Our target is a nucleocapsid protein, or possibly a single domain of one, and our binder is a nanobody.

The target sequence: MSHIDRMQVELRDLTDKIVALDSFIGGSPIFPQLEFAQQELMVQQLDAMKAYQLILSARIDLAIETE

The starting nanobody: QVQLQESGGGLVQPGGSLRLSCAASGFTFSDSWMYWVRQAPEKGLEWVSTILPDGDKTYYKDSVKGRFTVSRDNAKNTLYLQMNSLKPEDAAQYYCARNIASYRSSAYRGQGTQVTVSS

The predicted pose of the binder on its target:
């Protein structure tokens, strides 16, 4: 598996997790029942994961461009 | 030079359907993650859907899941968005994008196509 292929798999795994967490925060009736501190941390976690996703996407594009 | 051209927007009634197309050139479309994003007046860009290079995995914003279908034809370098059961809140300028960073730079997205839903 090439380095580009490994990054593509990583991006897919990360995207799966982002979509799941976003869906839980925005749509689960359980989320508003959690401790407020947990709610805040999960929102921050989602933001961090999105920042990671942005950078990883850019790295993949750069790697493909320089092939 | 990277080019993305969206088409297929228009005016529909609530409950109606539209199919958006995005013609791509200037990059290896079949290796690229492709995205649909949208922007309503005086709002930021909002992610709508993602499709992987080979089309075997798709992702949707919860509010469009079950109503919108993203697809691609790698032989034609074209991305599609089938929009069914349209609602007033779906009205926006729709853009296709080759990178999730499309909200930081217009270089990653086309000029867009307008979707208007009127009651």
């Amino acid at each position: 598996m090439s380095h580009i292929d490994r990054m593509q798999v990583e991006l897919r795994d990360l995207t799966d997790k982002i979509v799941a967490l976003d869906s839980f925060i925005g749509g689960s009736p359980i989320f508003p029942q959690l401790e407020f501190a947990q709610q805040e941390l999960m929102v921050q976690q989602l933001d961090a994961m999105k920042a990671y996703q942005l950078i990883l996407s850019a790295r993949i594009d750069l790697a493909i461009e320089t092939e | 030079q990277v080019q993305l051209q969206e088409s297929g927007g228009g005016l529909v009634q609530p409950g109606g359907s539209l199919r958006l197309s995005c013609a791509a050139s200037g990059f290896t479309f079949s290796d690229s993650w492709m995205y649909w994003v949208r922007q309503a007046p005086e709002k930021g860009l909002e992610w709508v859907s993602t499709i992987l290079p080979d089309g075997d995995k798709t992702y949707y914003k919860d509010s469009v899941k079950g109503r919108f279908t993203v697809s691609r034809d790698n032989a034609k370098n074209t991305l599609y968005l089938q929009m069914n059961s349209l609602k007033p809140e779906d009205a926006a300028q729709y853009y296709c994008a080759r990178n999730i960073a499309s909200y930081r730079s217009s270089a990653y997205r086309g000029q867009g196509t307008q979707v208007t839903v009127s009651s």

We number residues sequentially along each chain, without an antibody numbering scheme. The site is almost entirely helical and draws on two stretches of the target, Ile4 to Ser23 and Ala51 to Glu65, with Glu67 in a loop just beyond. At the start, the nanobody's CDR1 and CDR2 loops meet the first stretch, and CDR3 meets the second. Every structure and every gain or loss of binding we discuss is computed, and none has been checked by experiment.

## Mutant 1: Asn99→Gly

We begin in CDR3 with Asn99→Gly, and predicted binding is weaker. The asparagine rests against target Ser57 and hydrogen-bonds to target Asp61. With glycine, the nanobody cannot be placed reliably, perhaps because that bond is missing or the loop is too flexible. The starting nanobody remains our working design.

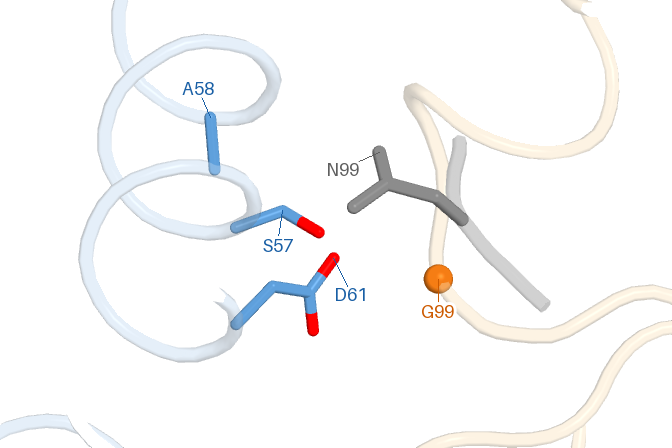
Asn99→Gly, with the old side chain in gray, the new residue in orange, and target Ser57, Ala58 and Asp61 in blue. These views use one predicted model apiece and draw its polar contacts as dashes; some don't hold up in repeat predictions, and the text doesn't count them.

## Mutant 2: Asp56→Asn

Asp56→Asn, in CDR2, leaves predicted binding about the same. The aspartate only grazes target Arg12, and the asparagine makes no lasting contact, so this charge seems to matter little here. We keep the aspartate.

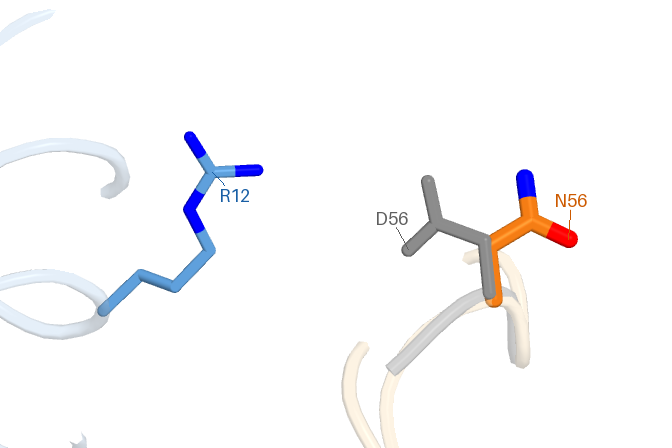
Asp56→Asn, shown with target Arg12.

## Mutant 3: Asp31→Arg

With Asp31→Arg in CDR1, the modelled interaction gets much stronger. The aspartate hardly reaches target Gln8 and Ile64. The arginine lies against Ile64, makes a backbone hydrogen bond with Gln8, and forms a salt bridge with target Glu67. A long, positive side chain plausibly suits this acidic end of the target far better than a short, negative one. This becomes the working design.

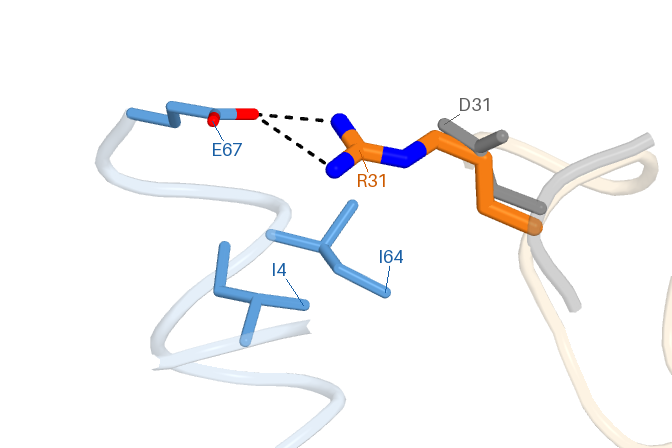
Asp31→Arg, with target Ile4, Ile64 and Glu67.

## Mutant 4: Tyr59→Asn

Next comes Tyr59→Asn in CDR2, and predicted binding is much weaker. The tyrosine lies across target Thr15, Asp16 and Val19 and hydrogen-bonds to Asp16. The mutant yields no trustworthy complex. Asparagine can still form hydrogen bonds, but it probably cannot cover the helix as the ring does.

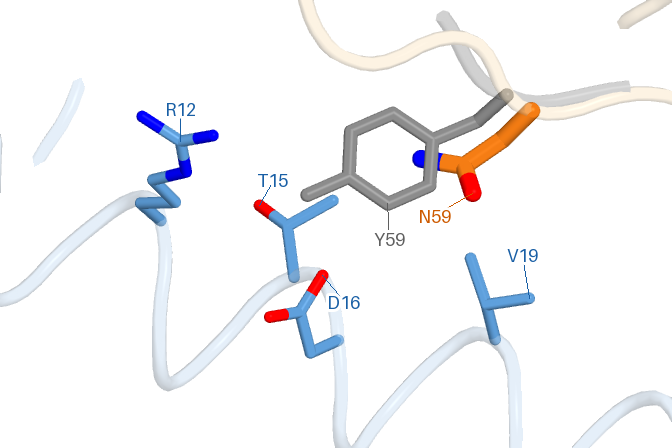
Tyr59→Asn, with target Arg12, Thr15, Asp16 and Val19.

## Mutant 5: Arg31→Asp and Trp33→Ile

When we combine Arg31→Asp and Trp33→Ile in CDR1, the modelled interaction gets much weaker. Along with the arginine, we give up a tryptophan that hydrogen-bonds to target Gln8 and covers target Leu11, Arg12 and Thr15. The new arrangement is uncertain, and since undoing mutant 3 could be enough to explain the loss, we cannot judge the isoleucine separately.

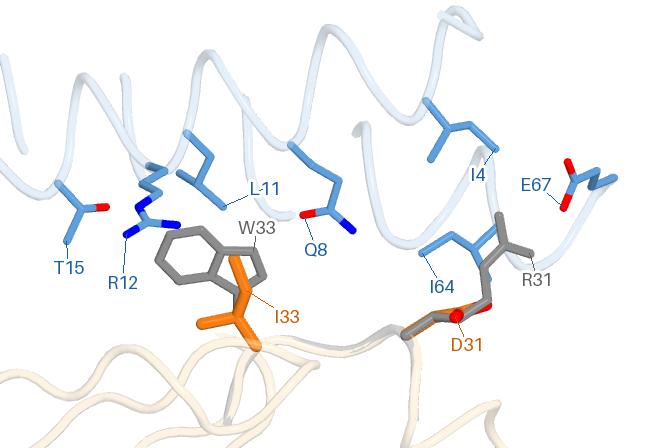
Arg31→Asp and Trp33→Ile, overlaid on the working design's pose, with target residues including Gln8, Leu11, Ile64 and Glu67.

## Mutant 6: Lys57→Glu and Tyr59→Ser

Lys57→Glu and Tyr59→Ser, both in CDR2, make predicted binding far weaker. The lysine sits against target Arg12, positive beside positive, so you might expect glutamate to help. But the tyrosine ring goes too, and no dependable placement emerges. Mutant 4 makes the missing ring a likely cause, without clearing the glutamate.

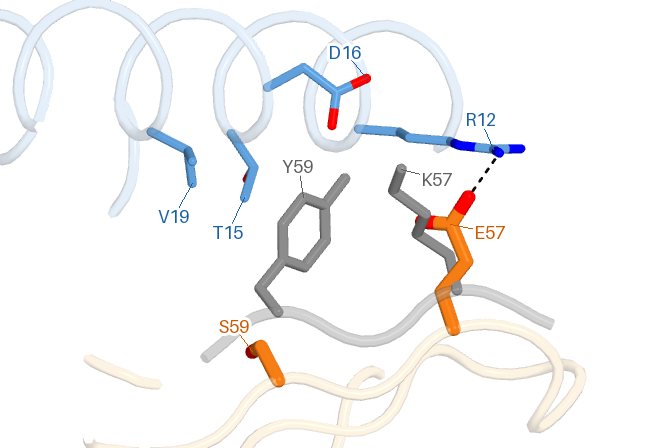
Lys57→Glu and Tyr59→Ser, with target Arg12, Thr15, Asp16 and Val19.

## Mutant 7: Arg31→Ile and Leu52→Thr

Pair Arg31→Ile in CDR1 with Leu52→Thr in CDR2, and the modelled interaction gets much weaker. Isoleucine cannot form the salt bridge to target Glu67, and threonine offers less nonpolar surface than the leucine that leans on target Arg12. Either could matter, and the complex is too uncertain to show us new contacts.

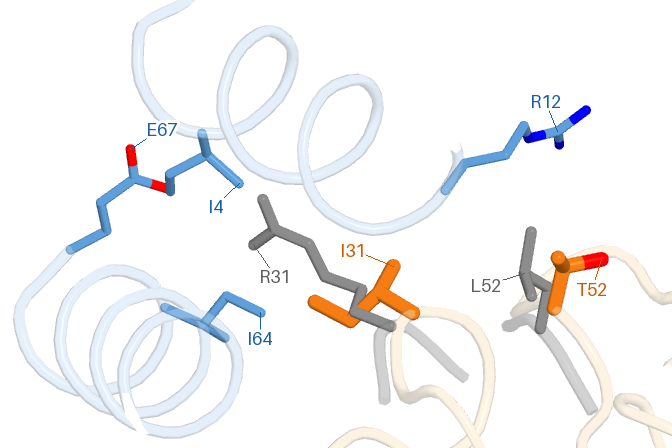
Arg31→Ile and Leu52→Thr, with target Ile4, Arg12, Ile64 and Glu67.

## Mutant 8: Asp56→Phe and Arg98→Phe

With Asp56→Phe in CDR2 and Arg98→Phe in CDR3, predicted binding is much weaker. In the current working design, both original residues form salt bridges: Asp56 with target Arg12, and Arg98 with target Asp61. Phe56 finds no stable partner, while Phe98 touches Asp61 without balancing its charge. The lost ion pairs are a reasonable explanation, even though binder Lys57 gains one with target Asp16.

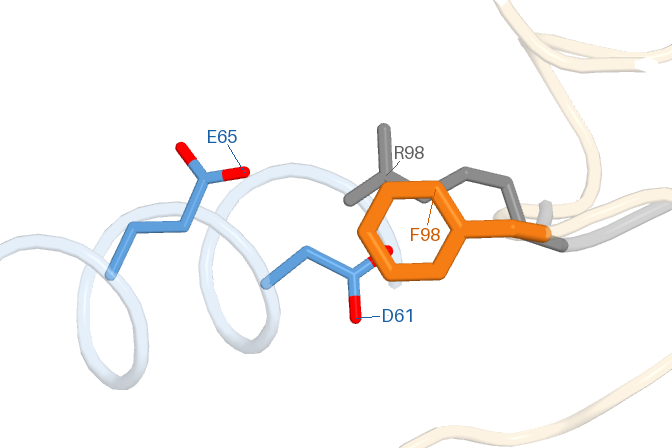
Arg98→Phe, with target Asp61 and Glu65.

## Mutant 9: Trp33→Ile and Lys57→Tyr

Now take Trp33→Ile in CDR1 with Lys57→Tyr in CDR2: the modelled interaction gets far weaker. Both original residues touch target Arg12, and the mutant has no reliable docking position. Branched isoleucine may be a poor substitute for a flat ring over target Gln8 and Leu11, but the tyrosine could share the blame.

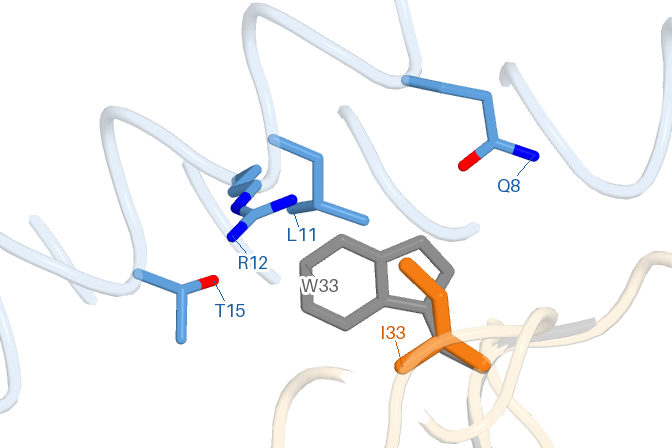
Trp33→Ile, overlaid on the working design's pose, with target Gln8, Leu11, Arg12 and Thr15.

## Mutant 10: Arg31→Tyr

Arg31→Tyr, alone in CDR1, makes predicted binding much weaker. Notice what the tyrosine keeps: the backbone hydrogen bond with target Gln8 and the contact with target Ile64. What it loses is the salt bridge to target Glu67, which suggests that bulk cannot stand in for charge here.

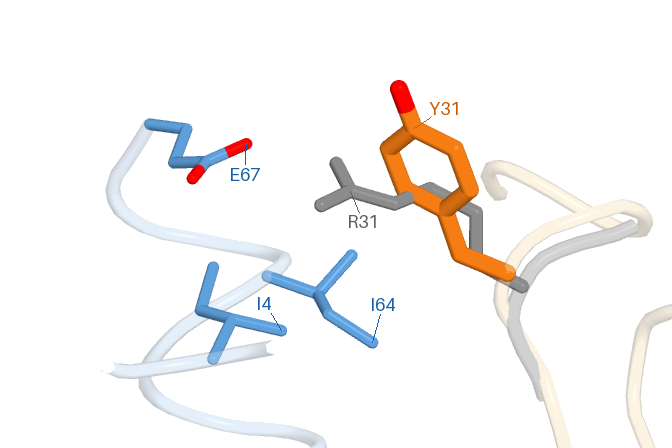
Arg31→Tyr, with target Ile4, Ile64 and Glu67.

## Mutant 11: Arg31→Lys and Ala107→Gly

After Arg31→Lys in CDR1 and Ala107→Gly in CDR3, the modelled interaction gets weaker. Lysine reproduces arginine's contacts, salt bridge included, and binder position 107 has no regular contact either way. The contacts do not explain this result, and we cannot assign it to either edit.

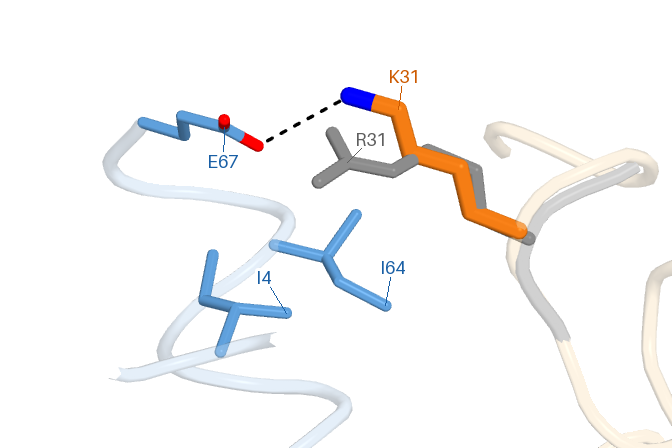
Arg31→Lys, with target Ile4, Ile64 and Glu67.

## Mutant 12: Arg31→Asp and Arg104→Ser

For Arg31→Asp in CDR1 with Arg104→Ser in CDR3, predicted binding is far weaker. Aspartate keeps the backbone bond with target Gln8 but lets go of target Ile64 and Glu67, and serine loses Arg104's contact with target Leu54. New contacts, from binder Tyr59 to the backbone of target Arg12 and from binder Arg98 to target Glu65, evidently do not compensate.

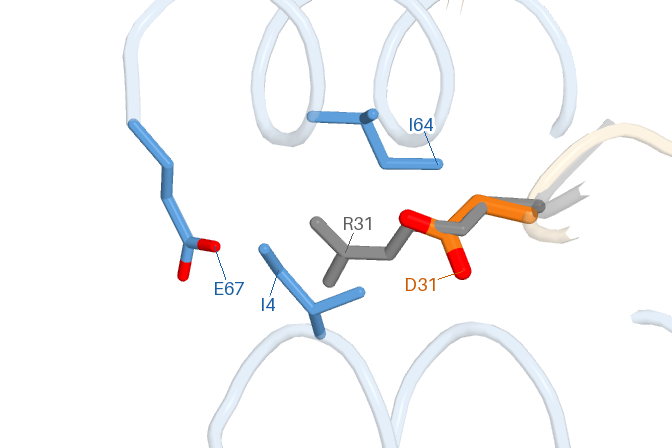
Arg31→Asp, with target Ile4, Ile64 and Glu67.

## Mutant 13: Ser32→His and Ile100→Leu

With Ser32→His in CDR1 and Ile100→Leu in CDR3, predicted binding is stronger. Where serine has no persistent contact, histidine hydrogen-bonds to target Asp61 and nestles against it and target Ile64 and Glu65. Leucine keeps isoleucine's contacts with target Gln53 and Leu54 and adds target Ser57, including a backbone hydrogen bond.

Nearby, binder Arg98 and Asn99 reach target Glu65 and Ala58, respectively. On the first stretch, however, binder Arg31 loses its bond with Gln8, Trp33 leaves Thr15, and Leu52 leaves Arg12. The closer fit to the second stretch appears to outweigh this, though neither edit can claim the credit alone. Both enter the working design.

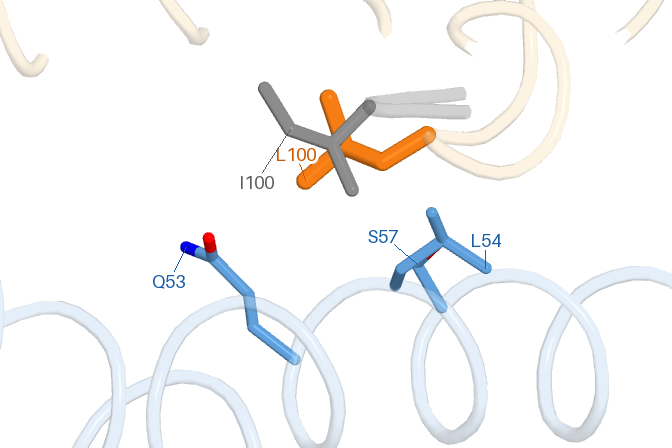
Ile100→Leu, with target Gln53, Leu54 and Ser57.

## Mutant 14: Arg31→Ser and Pro53→Met

Put Arg31→Ser in CDR1 together with Pro53→Met in CDR2, and the modelled interaction gets weaker. Methionine settles against target Gln8, which proline only brushes. But serine scarcely reaches target Ile64 and has no salt bridge to Glu67, probably a substantial cost. Binder Trp33 also loses its hydrogen bond to Gln8, and binder Lys57 its contact with target Arg12.

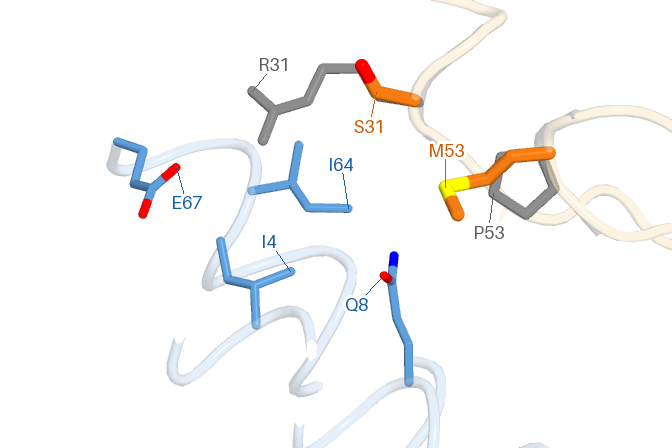
Arg31→Ser and Pro53→Met, with target Ile4, Gln8, Ile64 and Glu67.

## Mutant 15: Pro53→Gly and Tyr103→Leu

Pro53→Gly in CDR2 and Tyr103→Leu in CDR3 make predicted binding stronger. The old residues merely skim target Gln8 and Leu54, respectively, and neither replacement holds a contact. Meanwhile, binder Arg31 regains its backbone bond with Gln8 as binder Trp33 loses its own hydrogen bond there. The loops may settle differently, but the contacts offer no clear explanation. We carry both edits forward.

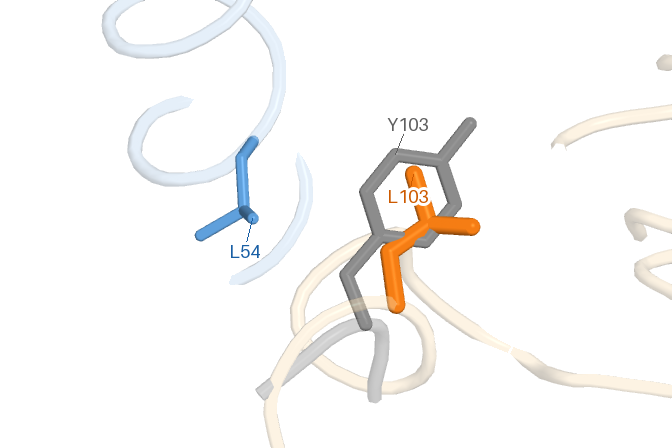
Tyr103→Leu, shown with target Leu54.

## Mutant 16: Trp33→Phe

With Trp33→Phe in CDR1, predicted binding is essentially unchanged. The smaller ring still meets target Gln8 and Leu11 but gives up target Arg12. Binder Leu52 now touches that arginine, and binder Lys57 forms a salt bridge with target Asp16. A simpler aromatic ring seems sufficient here, although the working design keeps tryptophan.

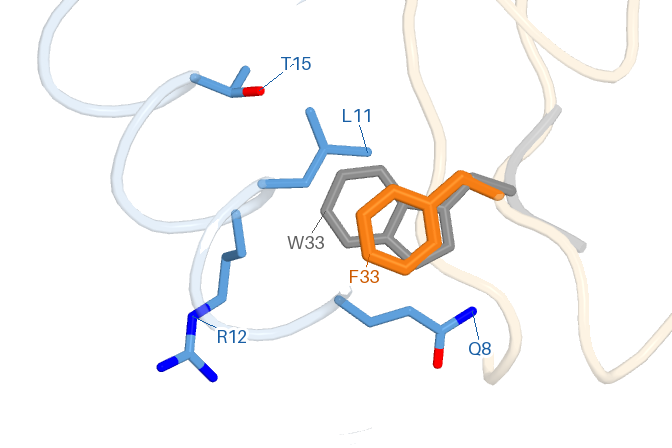
Trp33→Phe, with target Gln8, Leu11, Arg12 and Thr15.

## Mutant 17: Tyr59→Asn

We return to Tyr59→Asn in CDR2, now on the updated working design, and the modelled interaction gets much weaker. Asparagine still touches target Thr15 and hydrogen-bonds to target Asp16, but lacks the ring's close packing against Asp16. Binder Arg31 also loses its bond with target Gln8. New contacts, from binder Trp47 to target Val19 and binder Lys57 to Asp16, do not rescue it. We can infer that tyrosine contributes more than its hydrogen bond.

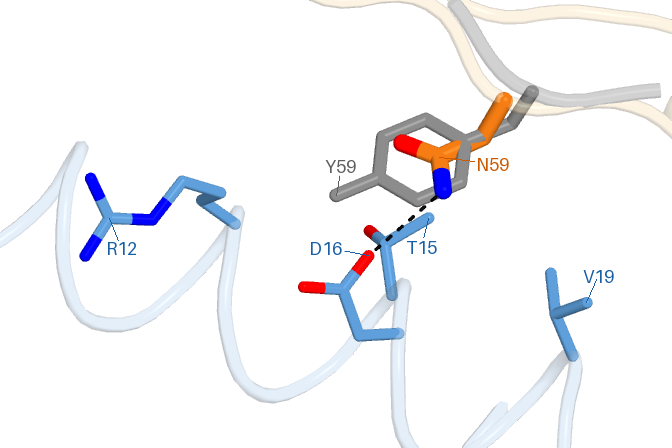
Tyr59→Asn, with target Arg12, Thr15, Asp16 and Val19.

## What the predictions favor

The best design overall is mutant 15, which carries Asp31→Arg, Ser32→His, Pro53→Gly, Ile100→Leu and Tyr103→Leu. Its predicted binding is much stronger than the starting nanobody's, and its interface is modelled with confidence.

Its sequence: QVQLQESGGGLVQPGGSLRLSCAASGFTFSRHWMYWVRQAPEKGLEWVSTILGDGDKTYYKDSVKGRFTVSRDNAKNTLYLQMNSLKPEDAAQYYCARNLASLRSSAYRGQGTQVTVSS

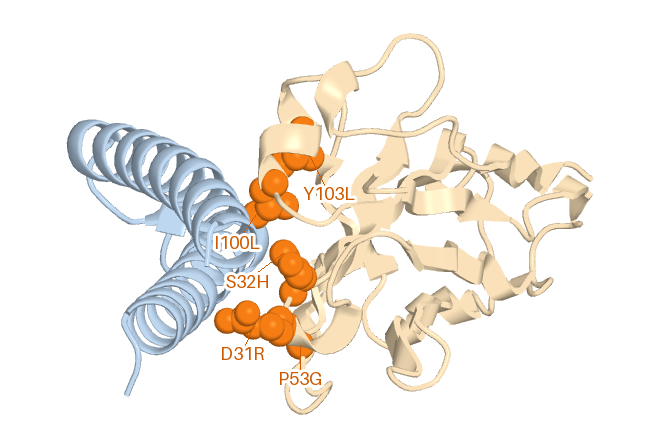
The whole final complex, with the target in pale blue, the binder in pale orange, and side chains that differ from the start as orange spheres.

So what does this target want? Around its acidic Asp61, Glu65 and Glu67, the predictions favor positive charge and hydrogen-bonding partners. The clearest case is arginine at binder position 31, reaching along target Ile64 to Glu67. Binder His32, Arg98 and Asn99 gather around target Asp61, with Arg98 also bridging to Glu65, while binder Leu100 and Arg104 cover target Leu54. Our evidence for positions 32, 98, 100 and 104 comes only from paired edits.

Along the first helical stretch, the predictions favor aromatic rings: tyrosine at binder position 59 against target Thr15 and Asp16, and tryptophan or phenylalanine at 33 against target Gln8 and Leu11. Framework Asp62 adds a hydrogen bond to target Ser23, though no mutant tests it.

They argue against acidic or neutral replacements for binder Arg31, small polar residues at 59, glycine at 99, and swapping the charged residues at 56 and 98 together for hydrophobic rings.